# Shaping a nanobody against a tail fiber assembly protein

The target is a tail fiber assembly protein from Enterobacteriaceae: MKIYYSPSNNAFYSDGISYPALPDDLIEISEARWQDALTKQAEGKVISPGPDGLPVLLDQVVDYTAENIATAQSEYDHATSVINALNEQIQDEDYDGTTEEAVKAELTAWSNYRKELRAYIKAGDGSQMLPSSQSSSGYQ

The starting nanobody, numbered sequentially rather than by an antibody scheme: QVQLQESGGGLVQPGGSLRLSCAASGTILSKHFTGWYRQAPGKERELVASIDTSGYTEYAESVEGRFTISRDNVKNTLYLQMNSLKPEDTAMYYCRDLITQSWGQGTQVTVSS

The two are predicted to dock like this:
Amino acid sequence: MKIYYSPSNNAFYSDGISYPALPDDLIEISEARWQDALTKQAEGKVISPGPDGLPVLLDQVVDYTAENIATAQSEYDHATSVINALNEQIQDEDYDGTTEEAVKAELTAWSNYRKELRAYIKAGDGSQMLPSSQSSSGYQ
Amino acid sequence: QVQLQESGGGLVQPGGSLRLSCAASGTILSKHFTGWYRQAPGKERELVASIDTSGYTEYAESVEGRFTISRDNVKNTLYLQMNSLKPEDTAMYYCRDLITQSWGQGTQVTVSS
Repeated sequence: MKIYYSPSNNAFYSDGISYPALPDDLIEISEARWQDALTKQAEGKVISPGPDGLPVLLDQVVDYTAENIATAQSEYDHATSVINALNEQIQDEDYDGTTEEAVKAELTAWSNYRKELRAYIKAGDGSQMLPSSQSSSGYQ
Repeated sequence: QVQLQESGGGLVQPGGSLRLSCAASGTILSKHFTGWYRQAPGKERELVASIDTSGYTEYAESVEGRFTISRDNVKNTLYLQMNSLKPEDTAMYYCRDLITQSWGQGTQVTVSS
């Protein structure tokens, strides 16, 4: 079975399949190169035509900036409401069935998370991993 | 479509004051992190001041105590009050909605003796 790649269609073809239309720019590729491309695509790489017309595997180019920045804003507002609730427990000396020490530790963790979210938003680089509320606690 | 329009720049003597304004349309400034950036000739844009949705402000060390960011939610306008201006503050100043990643066109501030 022979495998072909079309840079214009960014697609693989085989001589064992009937297609309704074929592009004019088919380039024969090895079965090994075809299998490598499929494997890497399954791992999250994107197939794209290279300078020589052969398929190359690139990291996925996704505009995370807007989506991740919007998520960070939403998490910032959520963290603010959690911090406010913890501060009210401290002010009221009513720890909702826990201890003052536990509430203060949680307040510290959420405050650190909110600081990380603020820095993330100010940096504006949505390609970076979002801060995680659990990674700053260190308890469990 | 987000539009940010800066105004209030100009020429001022050292020690003087200016108030920059940024009128917004297509976004609600009170719902986003917003800020003022500046770019001096030959330098990268830098964040000068920011304000969050709850009104919490943060400043670059170089302007702390001299600049004040504020927001008028009725007018949907961001402000930068700049006091005790120094020649080092000379730059093009930009308004930004940090969530939509939108920029204004900029307003020039020039501080000269």

The structures here, and the binding outcomes judged from them, are computed rather than measured.

## 1. F33Y and I99V

Does a design with F33Y and I99V bind more tightly or more loosely than the starting nanobody, our incumbent? More loosely, by prediction, so the incumbent stays.

The binder's F33, in CDR1, rests against the target's Q73, Y76, R118 and I121 and makes a backbone hydrogen bond to Q73. Its I99, in CDR3, meets the target's I69, Q73 and I121. One mutation adds a hydroxyl and the other removes a carbon. The variant has no reliable modelled position, and either change could be responsible.

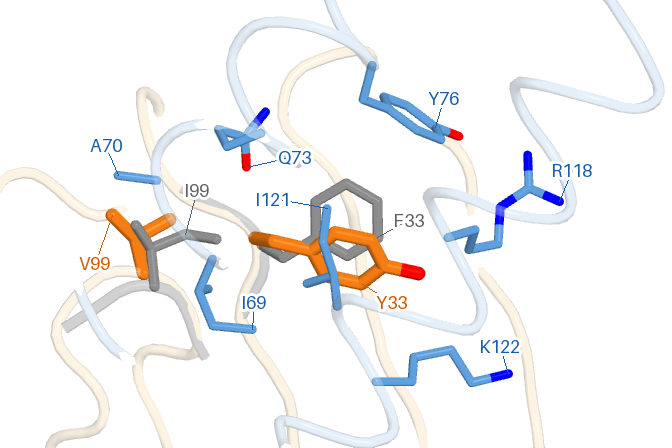
F33Y and I99V overlaid on the incumbent's pose, with old side chains gray, new ones orange, and target residues, including I69, Q73, Y76 and I121, blue. Only one of the repeated predictions is pictured each time, with dashes for its possible hydrogen bonds; the description keeps to bonds found in a majority of the models.

## 2. I99L

Suppose we swap in I99L alone. Is that an upgrade? No, it is a predicted downgrade, and we set it aside.

Leucine matches isoleucine in size and is similarly oily, but branches farther from the backbone. The patch formed by the target's I69, Q73 and I121 may therefore be sensitive to shape, although the new complex is too uncertain to show how.

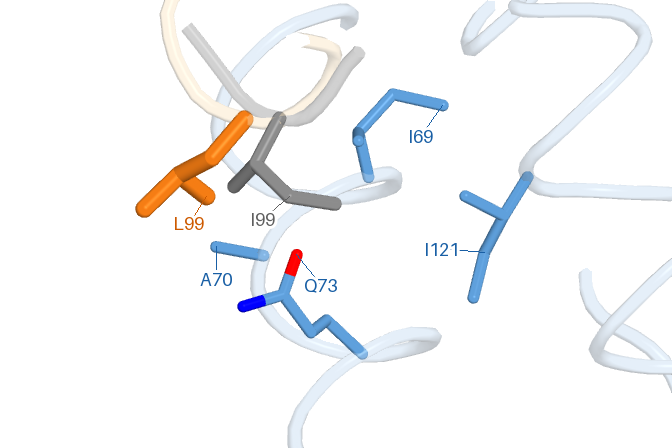
I99L beside the target's I69, A70, Q73 and I121.

## 3. T53N and I99N

Would you keep a design with T53N and I99N, or drop it? Drop it; predicted binding suffers.

The binder's T53, in CDR2, hydrogen-bonds to the target's D77. Asparagine changes the reach of that donor, while at position 99 it puts a polar amide where hydrocarbon meets the target's isoleucines. Both could cost something, but their effects cannot be separated and the new contacts are unresolved.

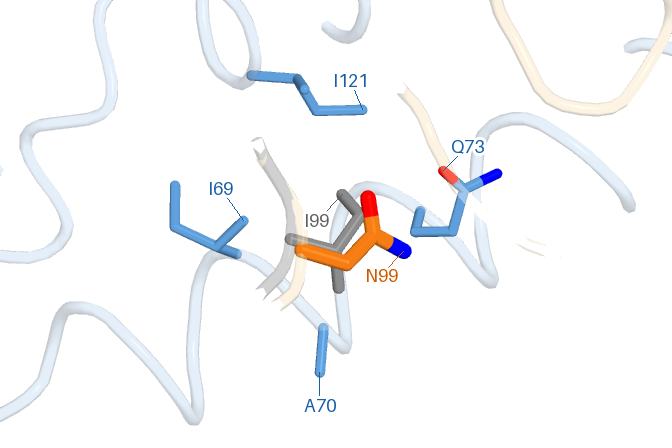
I99N overlaid on the incumbent's pose, near the target's I69, A70, Q73 and I121.

## 4. K31L

Relative to the incumbent, is the K31L design a tighter or a looser binder? Looser, as modelled, so lysine stays.

The binder's K31, in CDR1, only grazes the target's Q73, and the leucine variant cannot be placed with confidence. The mutation removes a positive charge, but the contacts do not explain the loss.

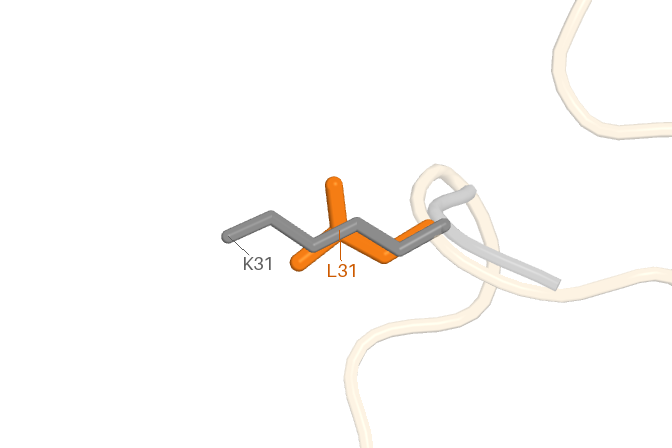
K31L overlaid on the incumbent's pose, with no target residue near enough to draw.

## 5. Y56N

Would swapping in Y56N be an upgrade for binding? No, it is a computed downgrade, and tyrosine remains.

In CDR2, the binder's Y56 lies against the target's R118. An aromatic ring offers arginine a broad, electron-rich surface that a small amide cannot match. Losing that surface is a plausible cause, though no dependable arrangement emerges for the variant.

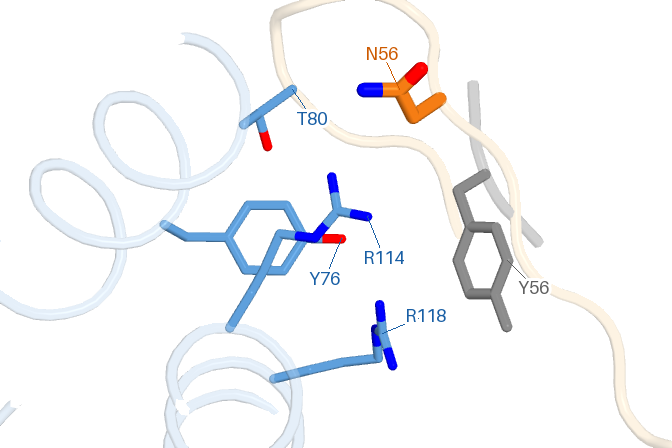
Y56N with the target's Y76, T80, R114 and R118.

## 6. F33H

Is F33H a mutation to keep or to drop? Drop it; binding is expected to weaken.

Histidine brings a smaller, more polar ring to the spot where phenylalanine touches the target's Q73, Y76, R118 and I121. As with the earlier tyrosine, burying a polar ring without a suitable partner may be costly. With the variant's placement uncertain, that remains an inference.

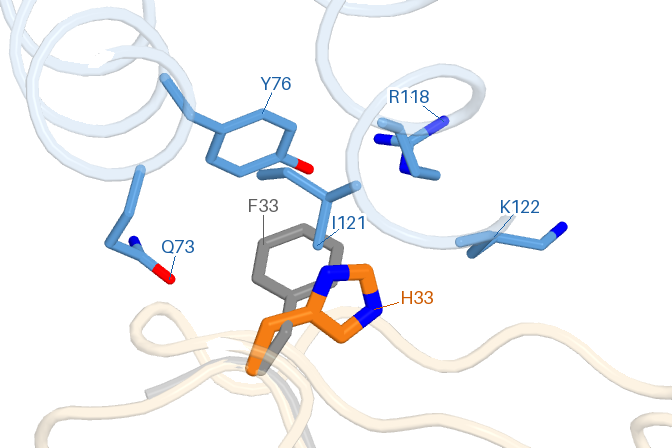
F33H overlaid on the incumbent's pose, among the target's Q73, Y76, R118, I121 and K122.

## 7. E58D and I99L

Do E58D and I99L together tighten or loosen binding? They are predicted to loosen it, and neither is carried forward.

The binder's E58, in CDR2, forms a salt bridge with the target's K122. Aspartate keeps the charge on a shorter arm, and the model cannot tell us whether it still reaches. Since I99L already loses on its own, we cannot blame E58D.

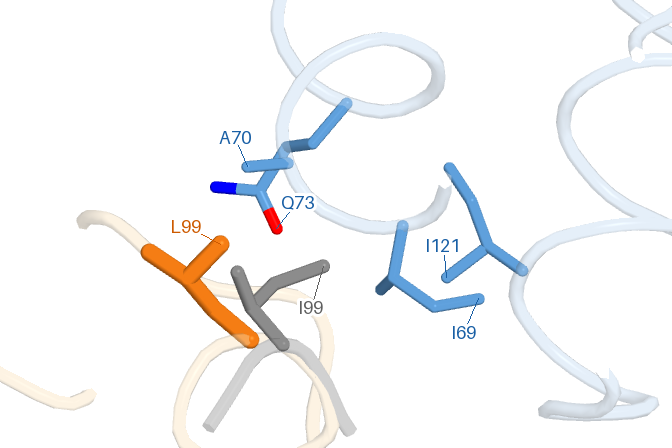
The I99L mutation of this pair, with the target's I69, A70, Q73 and I121.

## 8. Q101I

Suppose we introduce Q101I. Is that an upgrade? No, the prediction is a downgrade, leaving the starting nanobody as incumbent.

The binder's Q101, in CDR3, lightly brushes the target's T65, I69 and G124. Isoleucine replaces its flexible amide with a branched group that cannot hydrogen-bond. The variant finds no convincing position, and such faint original contacts leave the cause open.

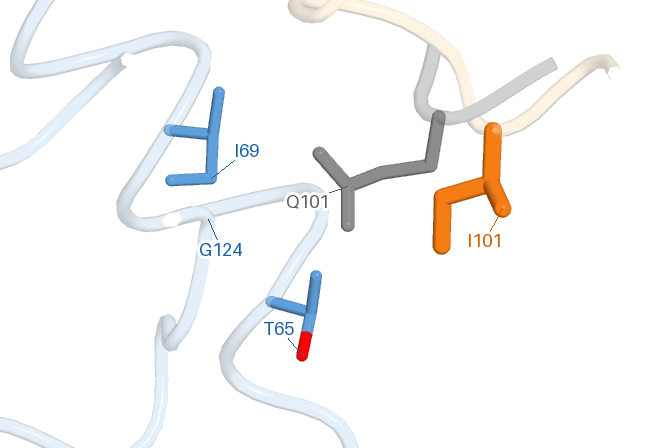
Q101I overlaid on the incumbent's pose, near the target's T65, I69 and G124.

## 9. S50M

Would you keep the S50M design or drop it? Keep it; predicted binding improves, and it becomes the incumbent.

The binder's S50, in CDR2, has no consistent contact with the target. Methionine reaches the target's R118 and K122, whose charged tips sit on long hydrocarbon stems that suit a flexible, nonpolar neighbour. The binder's framework residue L47 loses its contact with K122, but the new packing apparently outweighs that.

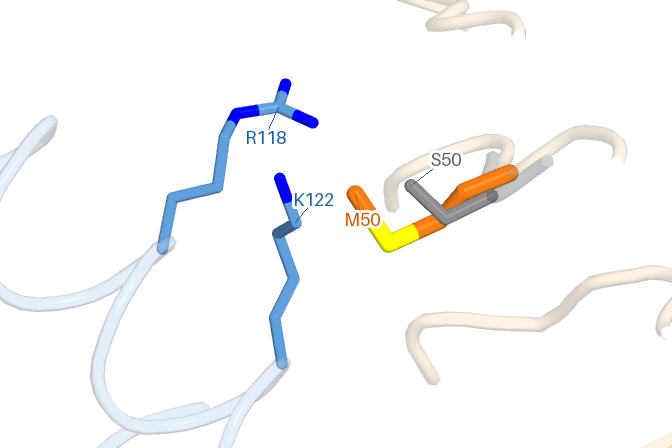
S50M beside the target's R118 and K122.

## 10. D52N

Against this incumbent, is the D52N design tighter or looser? Far looser, according to the prediction, so it is discarded.

The binder's D52, in CDR2, leans on the target's Y76 and hydrogen-bonds to it. Asparagine has nearly the same shape but is neutral, with a donor in place of an acceptor oxygen. It may upset that bond while offering no extra packing in return, though the complex is too poorly defined to confirm this.

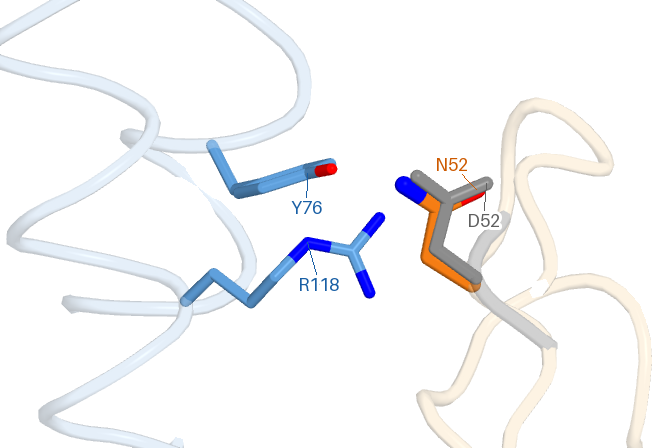
D52N overlaid on the incumbent's pose, with the target's Y76 and R118.

## 11. F33A and S54D

Suppose F33A and S54D go in together. Is that an upgrade? Yes, a large predicted upgrade, and both join S50M in the incumbent.

The binder's A33 gives up the ring's packing but retains the backbone hydrogen bond to the target's Q73. In CDR2, S54 only skims the target's T80, whereas D54 forms a salt bridge with the target's R114 and both touches and hydrogen-bonds to its Y76.

The neighbours adjust too. The binder's D52 moves its hydrogen bond from Y76 to Q73 and now sits near the target's negatively charged D77, while the binder's M50 loses contact with R118. The bonds from D54 are an attractive explanation, but alanine may also make room for them, and neither mutation is tested alone.

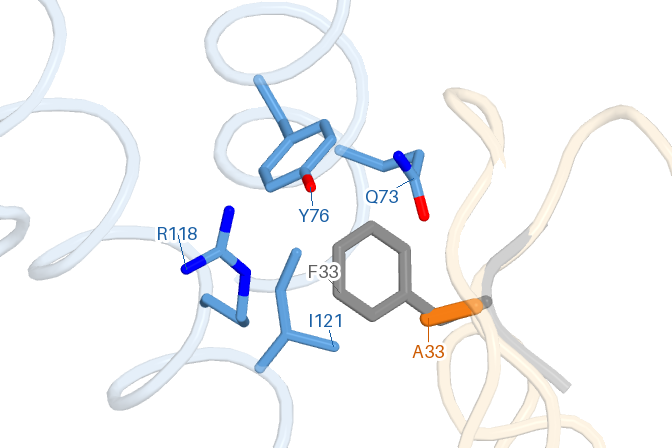
F33A with the target's Q73, Y76, R118 and I121.

## 12. L98M

Should we keep L98M or drop it? Either way; predicted binding hardly shifts, and the incumbent retains leucine.

In the incumbent, CDR3 residue L98 sits against the target's I121. Methionine preserves that contact and also reaches the target's K122. Both nonpolar side chains seem adequate, so an added contact need not mean a better design.

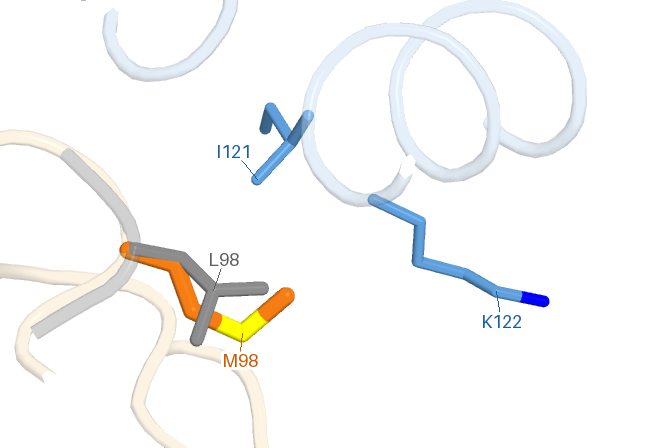
L98M beside the target's I121 and K122.

## 13. D52M

Is the D52M design a tighter or a looser binder than the incumbent? Tighter, as computed, and it takes over.

The binder's D52 hydrogen-bonds to the target's Q73 and touches Y76, but lies close to the like charge of D77. Methionine surrenders the hydrogen bond, removes that charge and settles against the target's Y76 and R118. Less repulsion and more packing probably both help. Asparagine is neutral too, but it lacks this nonpolar reach, and its test comes before F33A and S54D rearrange the neighbourhood.

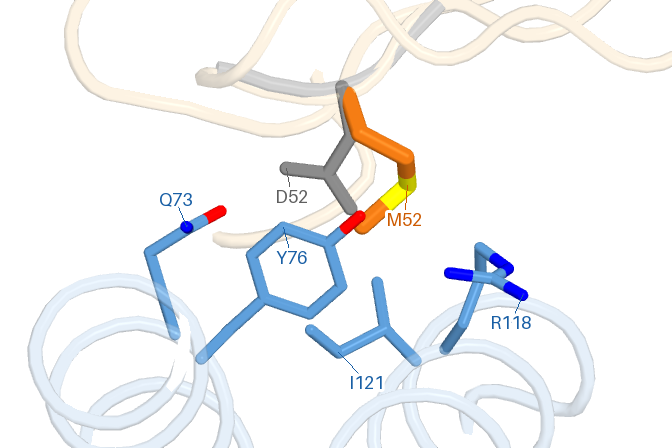
D52M among the target's Q73, Y76, R118 and I121.

## 14. M50Y and T53V

Would M50Y with T53V be an upgrade? No, it is a modelled downgrade, and the incumbent stands.

The binder's Y50 touches the target's K122, as methionine does, although the binder's E58 no longer nestles against that lysine. The binder's T53 hydrogen-bonds to the target's Q73 and D77; valine, with a methyl in place of the hydroxyl, scarcely meets them. The missing bonds are a likely cost, but the bulky tyrosine may contribute.

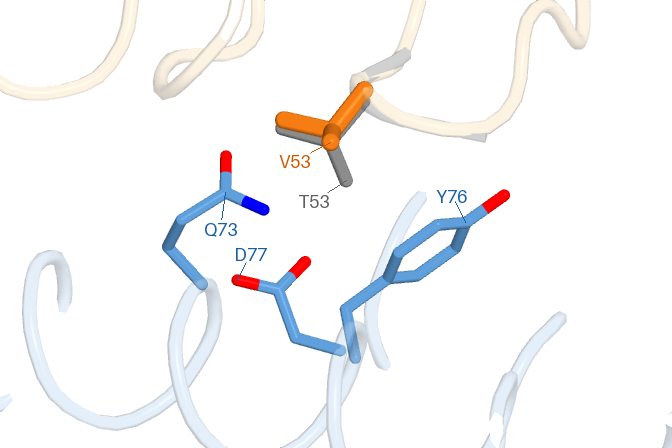
T53V with the target's Q73, Y76 and D77.

## 15. Y56R

Would you keep Y56R or drop it? Drop it; predicted binding suffers badly.

The binder's ring beside the target's R118 gives way to a positive charge, and the variant has no trustworthy placement. Both asparagine and arginine remove the aromatic surface. Repulsion from R118 could explain the larger loss here, although the incumbents differ.

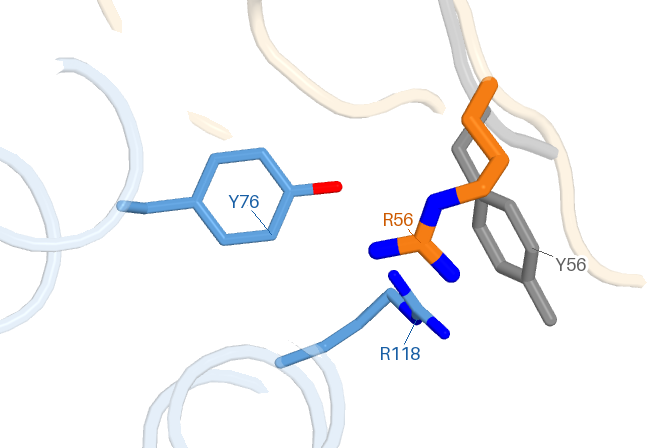
Y56R overlaid on the incumbent's pose, near the target's Y76 and R118.

## 16. I99G

Does I99G make a tighter or a looser binder? A looser one, by prediction, so isoleucine stays.

Without a side chain, the binder's G99 keeps only a glancing contact with the target's I69, where isoleucine fits against I69, Q73 and I121. The incumbent's hydrogen bond from Q101 to the backbone of the target's G124 also disappears. This suggests that I99 both fills a patch and steadies CDR3.

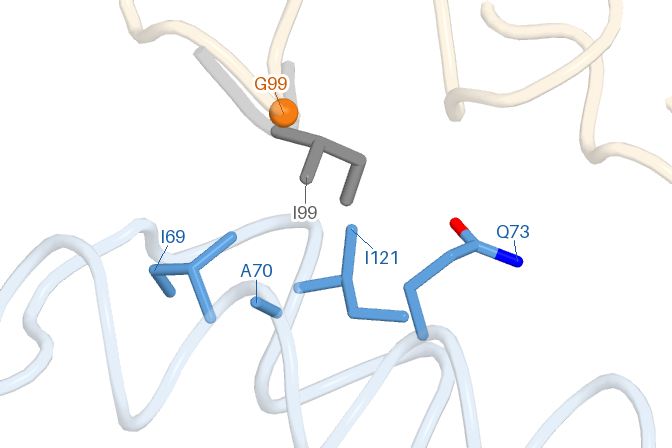
I99G beside the target's I69, A70, Q73 and I121.

## 17. Q101Y

Suppose we swap in Q101Y. Is that an upgrade? No, it is a predicted downgrade, and glutamine is retained.

The binder's Y101 still hydrogen-bonds to the backbone of the target's G124 and adds contact with its I69. These contacts do not account for the decline.

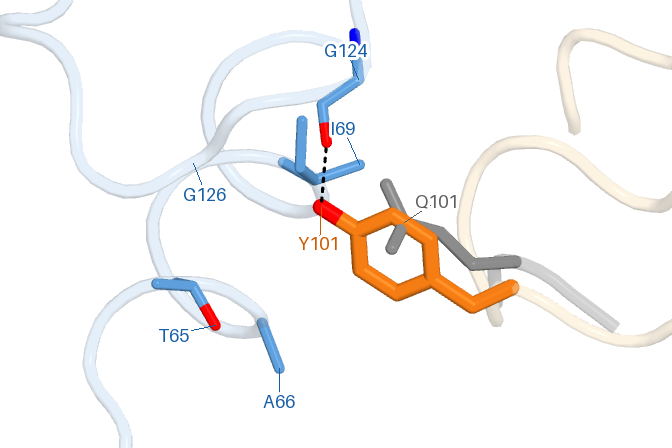
Q101Y with the target's T65, A66, I69, G124 and G126.

## What does this target want from a binder?

The best design carries F33A, S50M, D52M and S54D. It has a confidently modelled interface and is predicted to bind far better than the starting nanobody.

Its sequence: QVQLQESGGGLVQPGGSLRLSCAASGTILSKHATGWYRQAPGKERELVAMIMTDGYTEYAESVEGRFTISRDNVKNTLYLQMNSLKPEDTAMYYCRDLITQSWGQGTQVTVSS

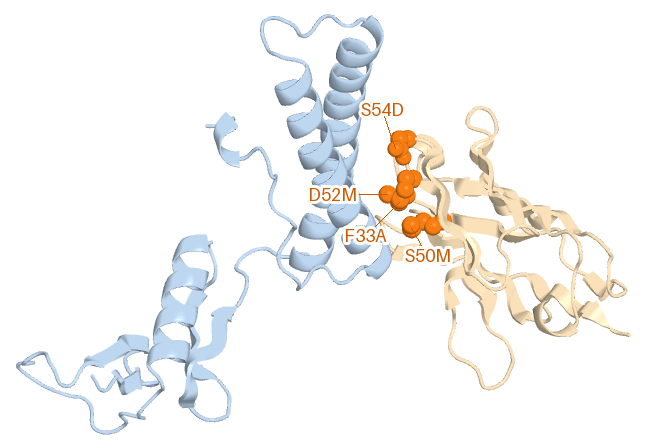
The final complex, with the target pale blue, the binder pale orange, and the side chains changed by F33A, S50M, D52M and S54D as orange spheres.

The predictions favor a CDR2 that combines nonpolar packing with well-placed polar groups. Methionines at binder positions 50 and 52 cover the target's K122, Y76 and R118, and an aromatic ring at 56 adjoins R118. Framework L47 again touches K122. Acidic side chains at 54 and 58 pair with the target's R114 and K122, while threonine at 53 hydrogen-bonds to its Q73 and D77. In CDR1, alanine at 33 suffices for the backbone bond to Q73, at least alongside D54.

In CDR3, they favor isoleucine at 99 against the target's I69, Q73 and I121, and glutamine at 101 by the backbone of G124. Position 98 accepts leucine or methionine.

They argue against reshaping or removing the binder's I99 side chain, putting a polar ring at 33, and placing an amide or especially a positive charge at 56. At 52, asparagine fares badly where tested, and an acid close to the target's D77 is less favored than methionine. The binder's K31 and Q101 are best left alone on this evidence, even though the contacts do not say why.